Side-chain choices in a minibinder for a WbqC-like protein

A proline, set in a loop beside a tyrosine, is the landmark of this site on the target, a WbqC-like protein from Rikenellaceae. An 87-residue minibinder lays two helices across it and the neighboring surface. All structures and outcomes here come from computational prediction, without measurement, and real binding may differ.

Target sequence: MTLSTAYLPNIQYITKFLGEERPQIEACENFLKQTFRNRCDIMSANGTLSLTVPIQWNHHEKMPIREVRIDNSSPWQRTHRRALTAAYKSSPYFDHFFPQLEPFLLKNYHHLWELNNDLLRVLLRIFKLDDNLIFTSEYSVNVPNDFRNSISPKPRLRGDDPSFIPPRYYQVFADRIPFAQNLSIVDYLFCEGNKLR

Starting binder: MRRRRPLTPEQEARLEELQQEYLRAMKPLKKQLLRLKAELHAELARRGIPRSAEEALEVRNEYFREFAEALRRLDESYDEQVEEVRR

This is the structural model for those sequences.
């Protein structure tokens, strides 16, 4: 099973760590724009909101995923901390779990790869899952159980995933905004807690 | 999934009606959640339990147990009715 790197990955992504097969994270690809590699979806008072980690573009070259640099000239960490607090402050578990994530939204990161891996490790630890990440050592076009591009913000790229049954849980703003499936795992964590069911 | 047929105007109207019923039923649950959160915070403070402690999580889980059960029943009923309309 092969996954891409992902920023605050969605519920579907995290469920891949529940099974007996340990996922591999693709370390040998090039960055792809408009993917969950540097973007996640959360809830907000106005419906689904995307949080994007800004990256430094090199228009002349392909960017290996491990070499993608974050554009820290933007105050993106403060923006993301404020968005998460505004959305989830009233949720049942925000006060318990957000302090465990917040240091990674304060620490200075130069590379997207390192940010994503640190956040993923802490999220897996919170859910009592194995946080020892496994990485690919070479790029292959064809891999078994390939989810590198099918866990996507773009509906046309989503394949069927019969192993994923989106959970139903209390979601912030449920009294005025319809339930949104498969948001960042933090939506589930802050609203339902650290037990995936 | 991607093979779902377009909805009729009658189905769309019924789904909108179900959504409004859900939103009305959610209001008292939201009030319960806010009350439970305030009571939990007061209890943790009274016991001197740090928010990061495993102990705090157990107390939090107990405070939200009844809310989670009520929500599950509401969500199951709503989701079943939506599926029936789309059938």
């Amino acid at each position: 099973m092969t996954l891409s790197t992902a920023y605050l990955p969605n519920i579907q992504y995290i469920t891949k760590f529940l099974g007996e097969e340990r996922p591999q994270i693709e370390a040998c690809e090039n960055f792809l724009k408009q993917t969950f590699r540097n973007r996640c979806d959360i809830m907000s008072a106005n419906g689904t909101l995307s949080l994007t980690v800004p990256i430094q573009w090199n228009h002349h070259e392909k960017m290996p995923i491990r070499e993608v640099r974050i554009d820290n000239s933007s105050p993106w960490q403060r923006t993301h901390r404020r968005a998460l607090t505004a959305a989830y402050k009233s949720s049942p578990y925000f006060d318990h779990f957000f302090p465990q994530l917040e240091p990674f939204l304060l620490k200075n990161y130069h590379h997207l790869w390192e940010l994503n891996n640190d956040l993923l490790r802490v999220l897996l630890r919170i859910f009592k899952l194995d946080d020892n990440l496994i990485f690919t050592s070479e790029y292959s076009v064809n891999v078994p159980n390939d989810f590198r591009n099918s866990i996507s913000p773009k509906p046309r790229l989503r394949g069927d995933d019969p192993s994923f049954i989106p959970p139903r849980y209390y979601q912030v703003f449920a009294d005025r905004i319809p339930f949104a499936q498969n948001l960042s795992i933090v939506d589930y964590l802050f609203c339902e807690g650290n037990k995936l069911r | 999934m991607r093979r779902r047929r377009p909805l009729t105007p009658e189905q769309e109207a019924r789904l909108e009606e179900l959504q409004q019923e859900y939103l009305r039923a959610m209001k008292p649950l939201k009030k319960q959640l806010l009350r439970l959160k305030a009571e939990l915070h007061a209890e943790l403070a009274r016991r001197g339990i740090p928010r990061s402690a495993e102990e705090a999580l157990e107390v939090r889980n107990e405070y939200f147990r009844e809310f989670a059960e009520a929500l599950r029943r509401l969500d199951e009923s709503y989701d079943e009715q939506v599926e029936e309309v789309r059938r």

Each step mutates the baseline, meaning the best binder so far, and is compared with it.

Step 1. Binder D75, on the second helix, lies against target R168 and forms a salt bridge with it. Would D to S at position 75 make the binder better? Result: Probably not; predicted binding looks unchanged, and the baseline stays. Serine still touches R168 without the charge pairing, and binder Y22 gains a hydrogen bond to that arginine. The bridge may be worth little, or the new bond may compensate.

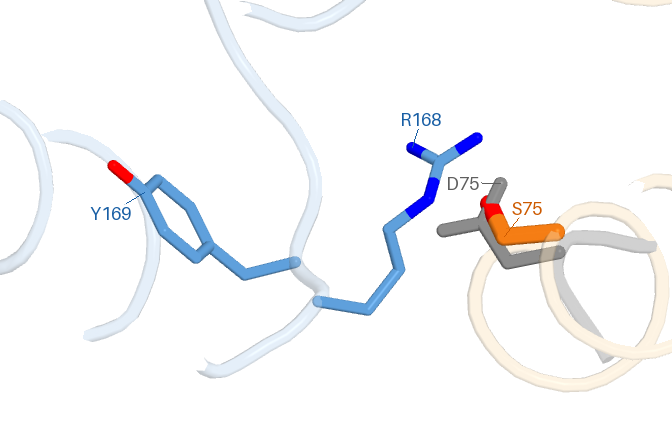
D to S at binder position 75, with the old side chain in gray, the new one in orange, and target R168 and Y169 in blue. Each close-up shows one of several predicted models, with close polar atoms joined by dashes; the description keeps to bonds found in a majority of the models.

Step 2. On the first helix, binder L33 rests on target P92 and Y170. What happens to binding with L to V at position 33? Result: Predicted binding increases, and V33 joins the baseline. Valine keeps both partners. Binder K30 gains a hydrogen bond to the backbone of target V172, and binder K37 settles against target S91, while binder R60 loses contact with target H96. A shorter hydrophobic side chain perhaps lets this helix sit more snugly against the target's loops.

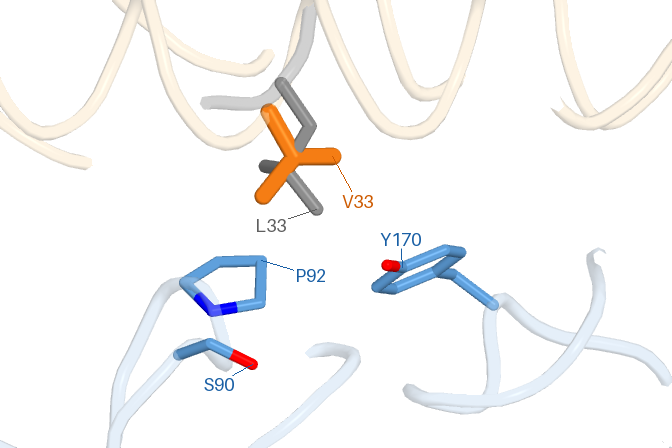
L to V at binder position 33, beside target S90, P92 and Y170.

Step 3. Binder F64 presses on target P92, while binder Y78 only grazes target R168. What is your call on F to L at position 64 with Y to D at position 78: keep, cut, or indifferent? Result: Cut; predicted binding is far worse. The variant cannot be placed on the target with confidence, so its contacts are unknown. Losing an aromatic face against proline could be responsible, as could putting aspartate, a poor helix former, into the second helix. This pair does not separate the two.

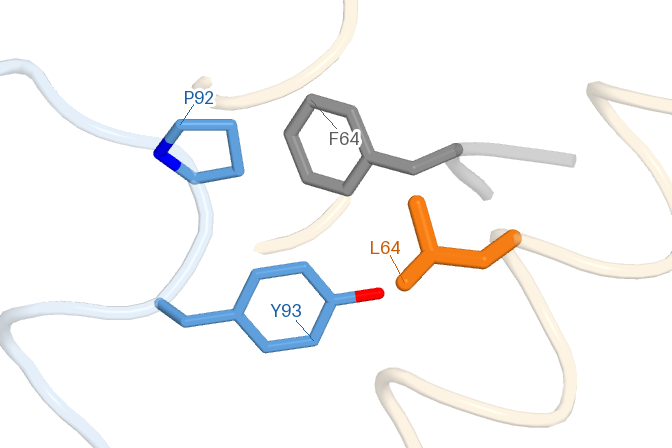
F to L at binder position 64, with the variant overlaid on the baseline's pose near target P92 and Y93.

Step 4. Binder L71, on the second helix, leans on target Y170. Is binding lost, gained or preserved with L to N at position 71? Result: It is predicted to gain, and N71 is carried forward. Asparagine still meets Y170, and binder R60 recovers its contact with target H96. A small amide may suit the partly polar tyrosine, but no new hydrogen bond appears, and the contacts do not fully explain the gain.

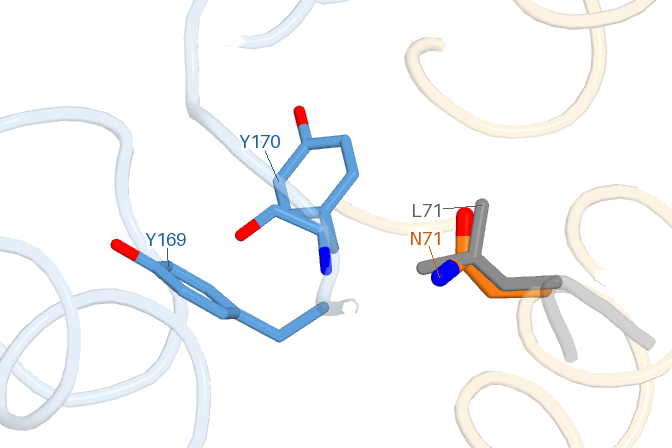
L to N at binder position 71, beside target Y169 and Y170.

Step 5. Binder L57 nestles among target Y93, H96 and F97, and binder N71 touches target Y170. Can you tell whether L to R at position 57, with N to L at position 71, improves or worsens binding? Result: It greatly worsens predicted binding, so the baseline stands. No reliable arrangement of the complex emerges. Restoring L71 makes this the step 2 design with only R57 added, and that design has a defined interface, which points to the arginine. A long, charged side chain probably fits poorly where leucine fills an aromatic cluster.

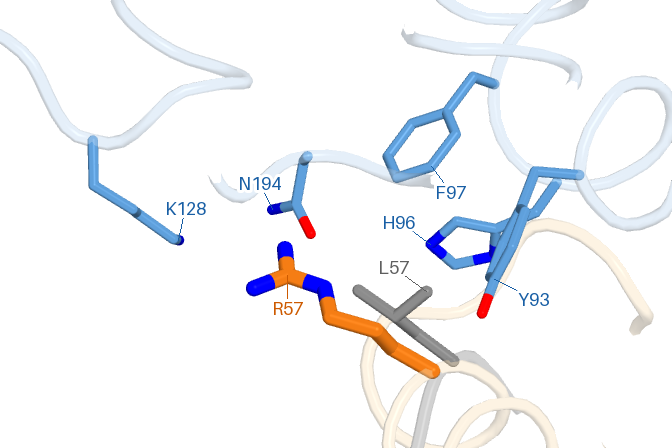
L to R at binder position 57, with target Y93, H96, F97, K128 and N194.

Step 6. Binder M1, in the opening loop, brushes target D160, and binder F67 sits against target Y170. Is M to Y at position 1, with F to Y at position 67, good or bad news for binding? Result: Bad news; predicted binding falls a long way, and neither mutation is kept. Binder Y1 reaches target F164 and P166, while binder Y67 stays on Y170. The added hydroxyl at 67 might be costly to bury, or the loop's new contacts might be unhelpful, but the contacts do not settle the cause.

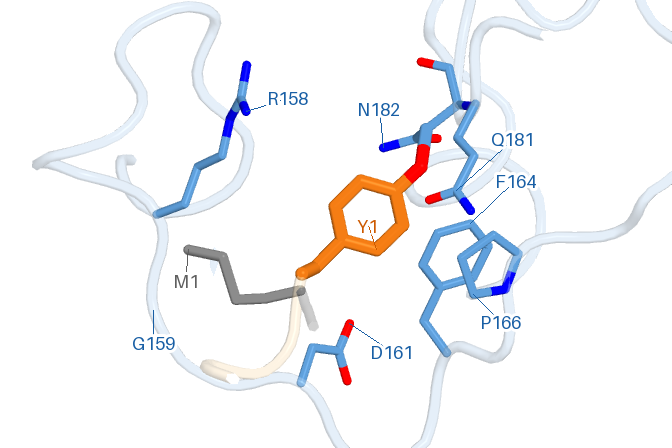
M to Y at binder position 1, with nearby target residues including F164 and P166.

Step 7. Binder R3 has no lasting partner on the target, and binder F64 lies on target P92. Would R to V at position 3, with F to S at position 64, make the binder better? Result: Probably not; predicted binding looks far worse, and the baseline holds. Binder V3 also lacks a partner, binder S64 scarcely reaches target P92 and Y93, and binder K37 no longer rests on target S91. Lost cover over the proline is a plausible cause, though both mutations arrive together.

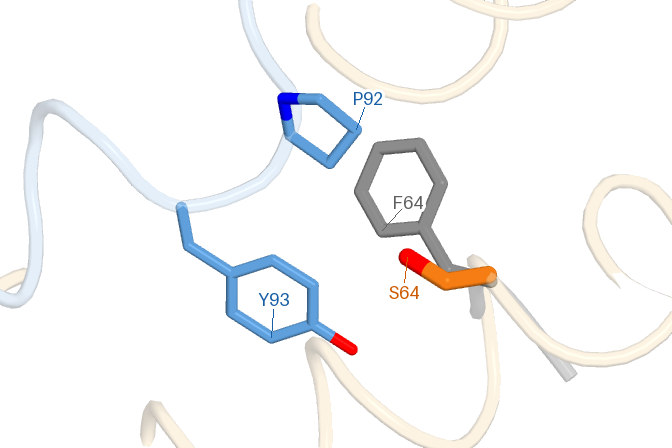
F to S at binder position 64, beside target P92 and Y93.

Step 8. Binder D79, late in the second helix, makes a salt bridge with target R168. What happens to binding with D to S at position 79? Result: Predicted binding stays put, as does the baseline. Serine only skims R168, while binder Y78 now lies against it. This bridge seems dispensable, perhaps because water competes for surface charges and binder D75 remains nearby.

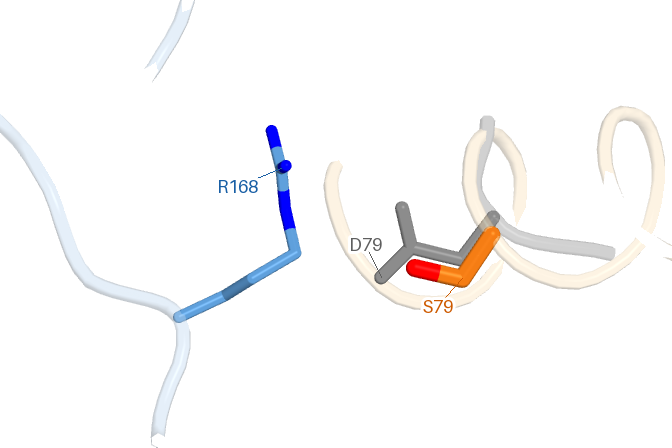
D to S at binder position 79, beside target R168.

Step 9. Binder R51, in the loop between the helices, rests on target D95 and hydrogen bonds through its own backbone to target H96. Keep, cut, or indifferent on R to S at position 51? Result: Indifferent; modelled binding is flat, and R51 stays. Serine gives up the D95 contact but retains the hydrogen bond. That bond needs no particular side chain, which may explain the tolerance.

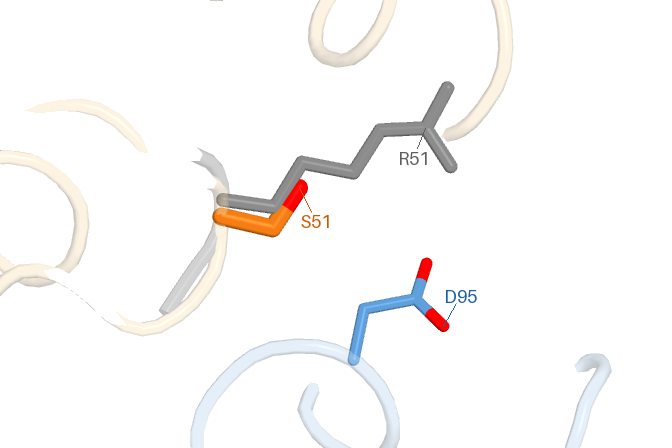
R to S at binder position 51, beside target D95.

Step 10. The ring of binder F64 meets target P92. Is binding lost, gained or preserved with F to V at position 64 alone? Result: Predicted binding declines sharply, and F64 remains. Valine touches target Y93 in place of P92. This time position 64 is isolated, and the loss agrees with the paired mutations that put leucine or serine there. The likely lesson is that proline favors a broad aromatic face, which none of these smaller side chains supplies.

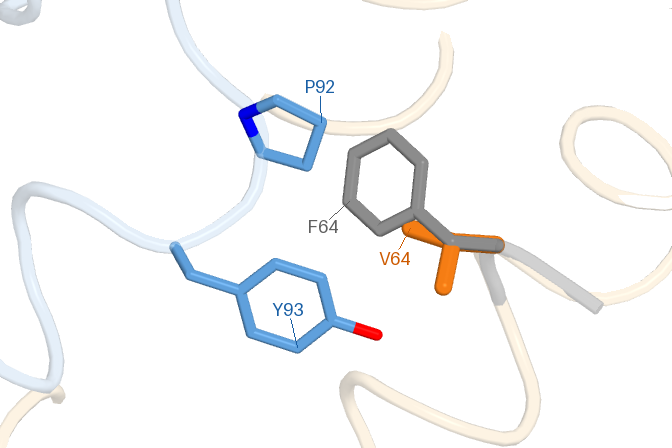
F to V at binder position 64, beside target P92 and Y93.

Step 11. Binder D75 both touches target R168 and pairs with its charge. Does D to N at position 75 improve or worsen binding? Result: Neither; the prediction is neutral, and the baseline is unchanged. Asparagine keeps the contact without the salt bridge, and binder Y22 and Y78 both come against R168. As with serine, the negative charge appears optional, possibly because neighboring tyrosines can engage the arginine.

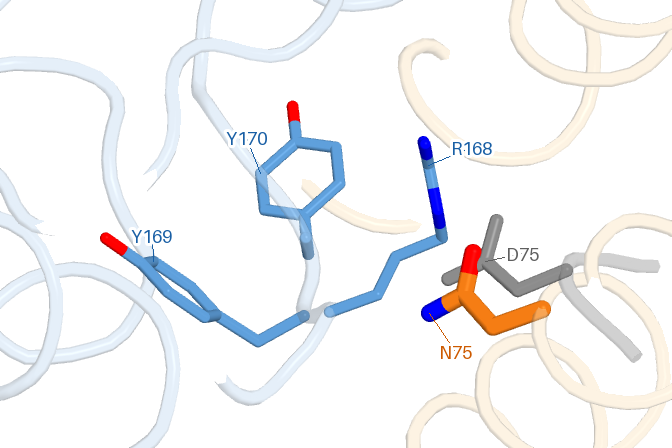
D to N at binder position 75, with target R168, Y169 and Y170.

Step 12. Binder R51 contacts target D95 and H96, and binder D75 bridges to target R168. Is R to P at position 51, with D to Y at position 75, good or bad news? Result: Neither; expected binding is about the same, and the pair is not adopted. Proline keeps the backbone hydrogen bond to H96 but loses D95. Tyrosine trades the salt bridge for a hydrogen bond to the backbone of target R168, and lies along that residue and target Y169. Both positions seem permissive, although opposing effects could cancel.

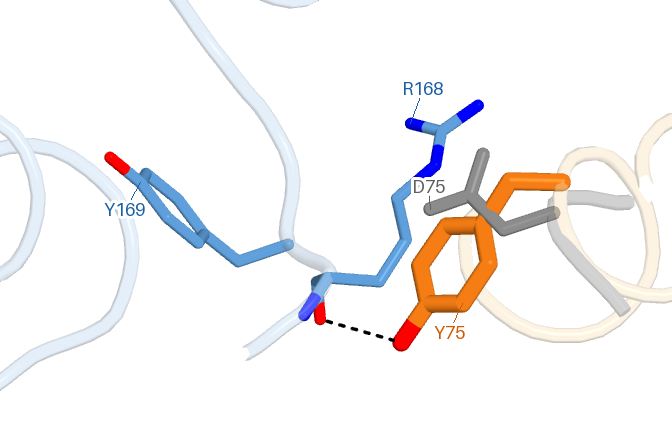
D to Y at binder position 75, beside target R168 and Y169.

Step 13. Binder R3 makes no consistent target contact, while binder D79 pairs with target R168. Would R to S at position 3, with D to E at position 79, make the binder better? Result: Probably not; computed binding looks unchanged, so the baseline continues. Binder S3 finds no steady partner either. Glutamate touches R168 without a salt bridge, and binder Y78 joins it there. Exact charge pairing at 79 again seems to matter little.

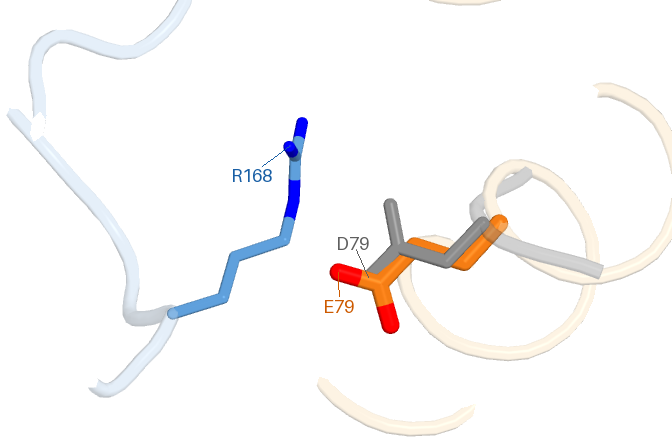
D to E at binder position 79, beside target R168.

Step 14. Binder L23 lies on target D175 and R176. Binder R60 rests on target Y93 and H96 and hydrogen bonds to the backbone of target P92. What happens to binding with L to F at position 23 and R to Y at position 60? Result: Predicted binding increases, and both mutations enter the baseline. Phenylalanine spans the target loop from A174 through P178. Tyrosine keeps Y93 and H96 but gives up the hydrogen bond. Binder K27 gains a salt bridge to target D175, and binder K37 reaches target P92, although binder R51 comes near the like charge of target K89. Broader loop coverage and a ring among the target's aromatics could each help, and neither mutation can take sole credit.

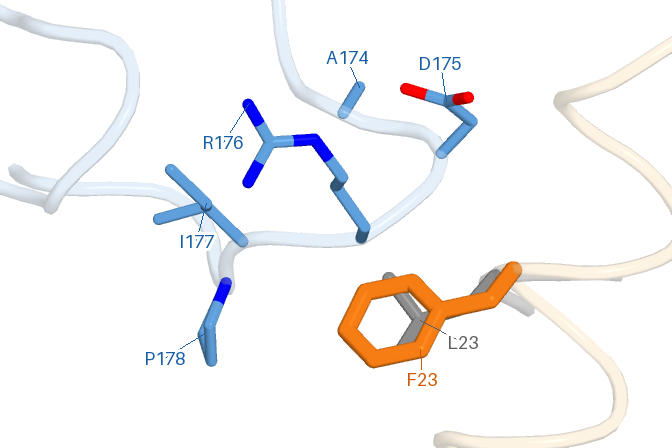
L to F at binder position 23, along target A174, D175, R176, I177 and P178.

Step 15. Binder D75, within the second helix, still holds its salt bridge to target R168. What is your call on D to P at position 75: keep, cut, or indifferent? Result: Cut; predicted binding worsens. Proline touches R168, and binder R72 gains a salt bridge to target E192. However, binder F23 loses target A174, binder K27 loses its bridge to target D175, and binder K37 leaves target S90. Since serine and asparagine are tolerated here, lost charge is an unlikely cause. Proline lacks the backbone hydrogen a helix relies on, and may distort the binder enough to disturb distant contacts.

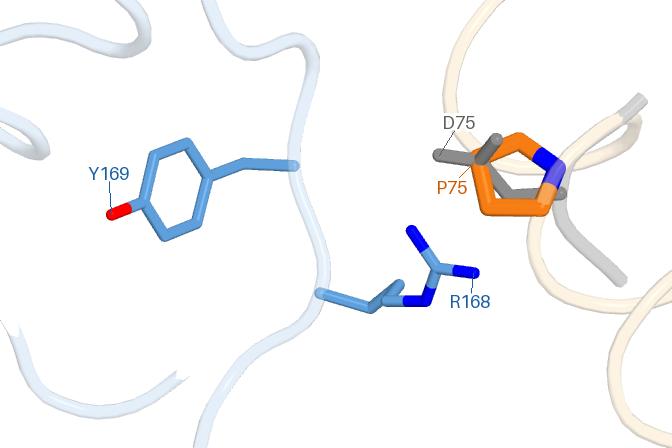
D to P at binder position 75, beside target R168 and Y169.

The best design overall comes from step 14 and is predicted to bind far better than the start. It carries L to F at position 23, L to V at position 33, R to Y at position 60 and L to N at position 71.

Final binder: MRRRRPLTPEQEARLEELQQEYFRAMKPLKKQVLRLKAELHAELARRGIPRSAEEALEVYNEYFREFAEANRRLDESYDEQVEEVRR

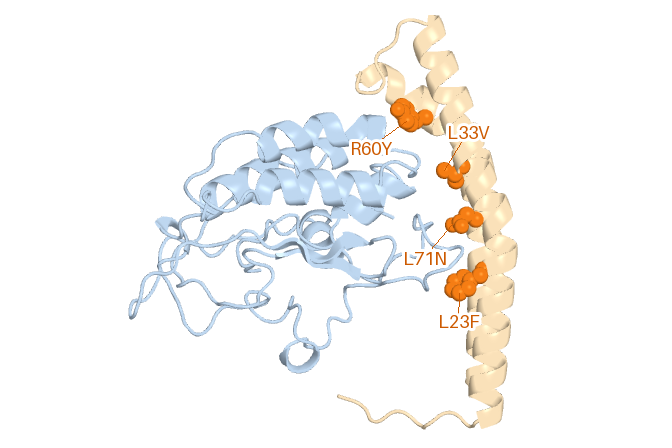
The whole final complex, with the target in pale blue, the binder in pale orange and the side chains that differ from the start as orange spheres.

So what does this target want from a binder? The predictions favor close hydrophobic cover around target P92 and the adjoining Y93, H96 and F97, supplied by phenylalanine at binder position 64, leucine at 57 and a compact valine at 33. Against target Y170 they favor asparagine at binder position 71 and retaining phenylalanine at 67, though the latter is changed only alongside another mutation. Aromatic rings at binder positions 23 and 60 are favored as a pair.

Around this core, the modelled interface sets binder K27 and K30 against target D175, binder K37 against target D95 and nearby backbone, and binder N61 in a hydrogen bond with target Y93, although no step tests these directly. Binder positions 51, 75 and 79 accept several side chains with little predicted change, so neither salt bridge to target R168 looks essential on its own. The predictions argue against shrinking the side chain at binder position 64, putting arginine at 57, or placing proline in the helix at 75.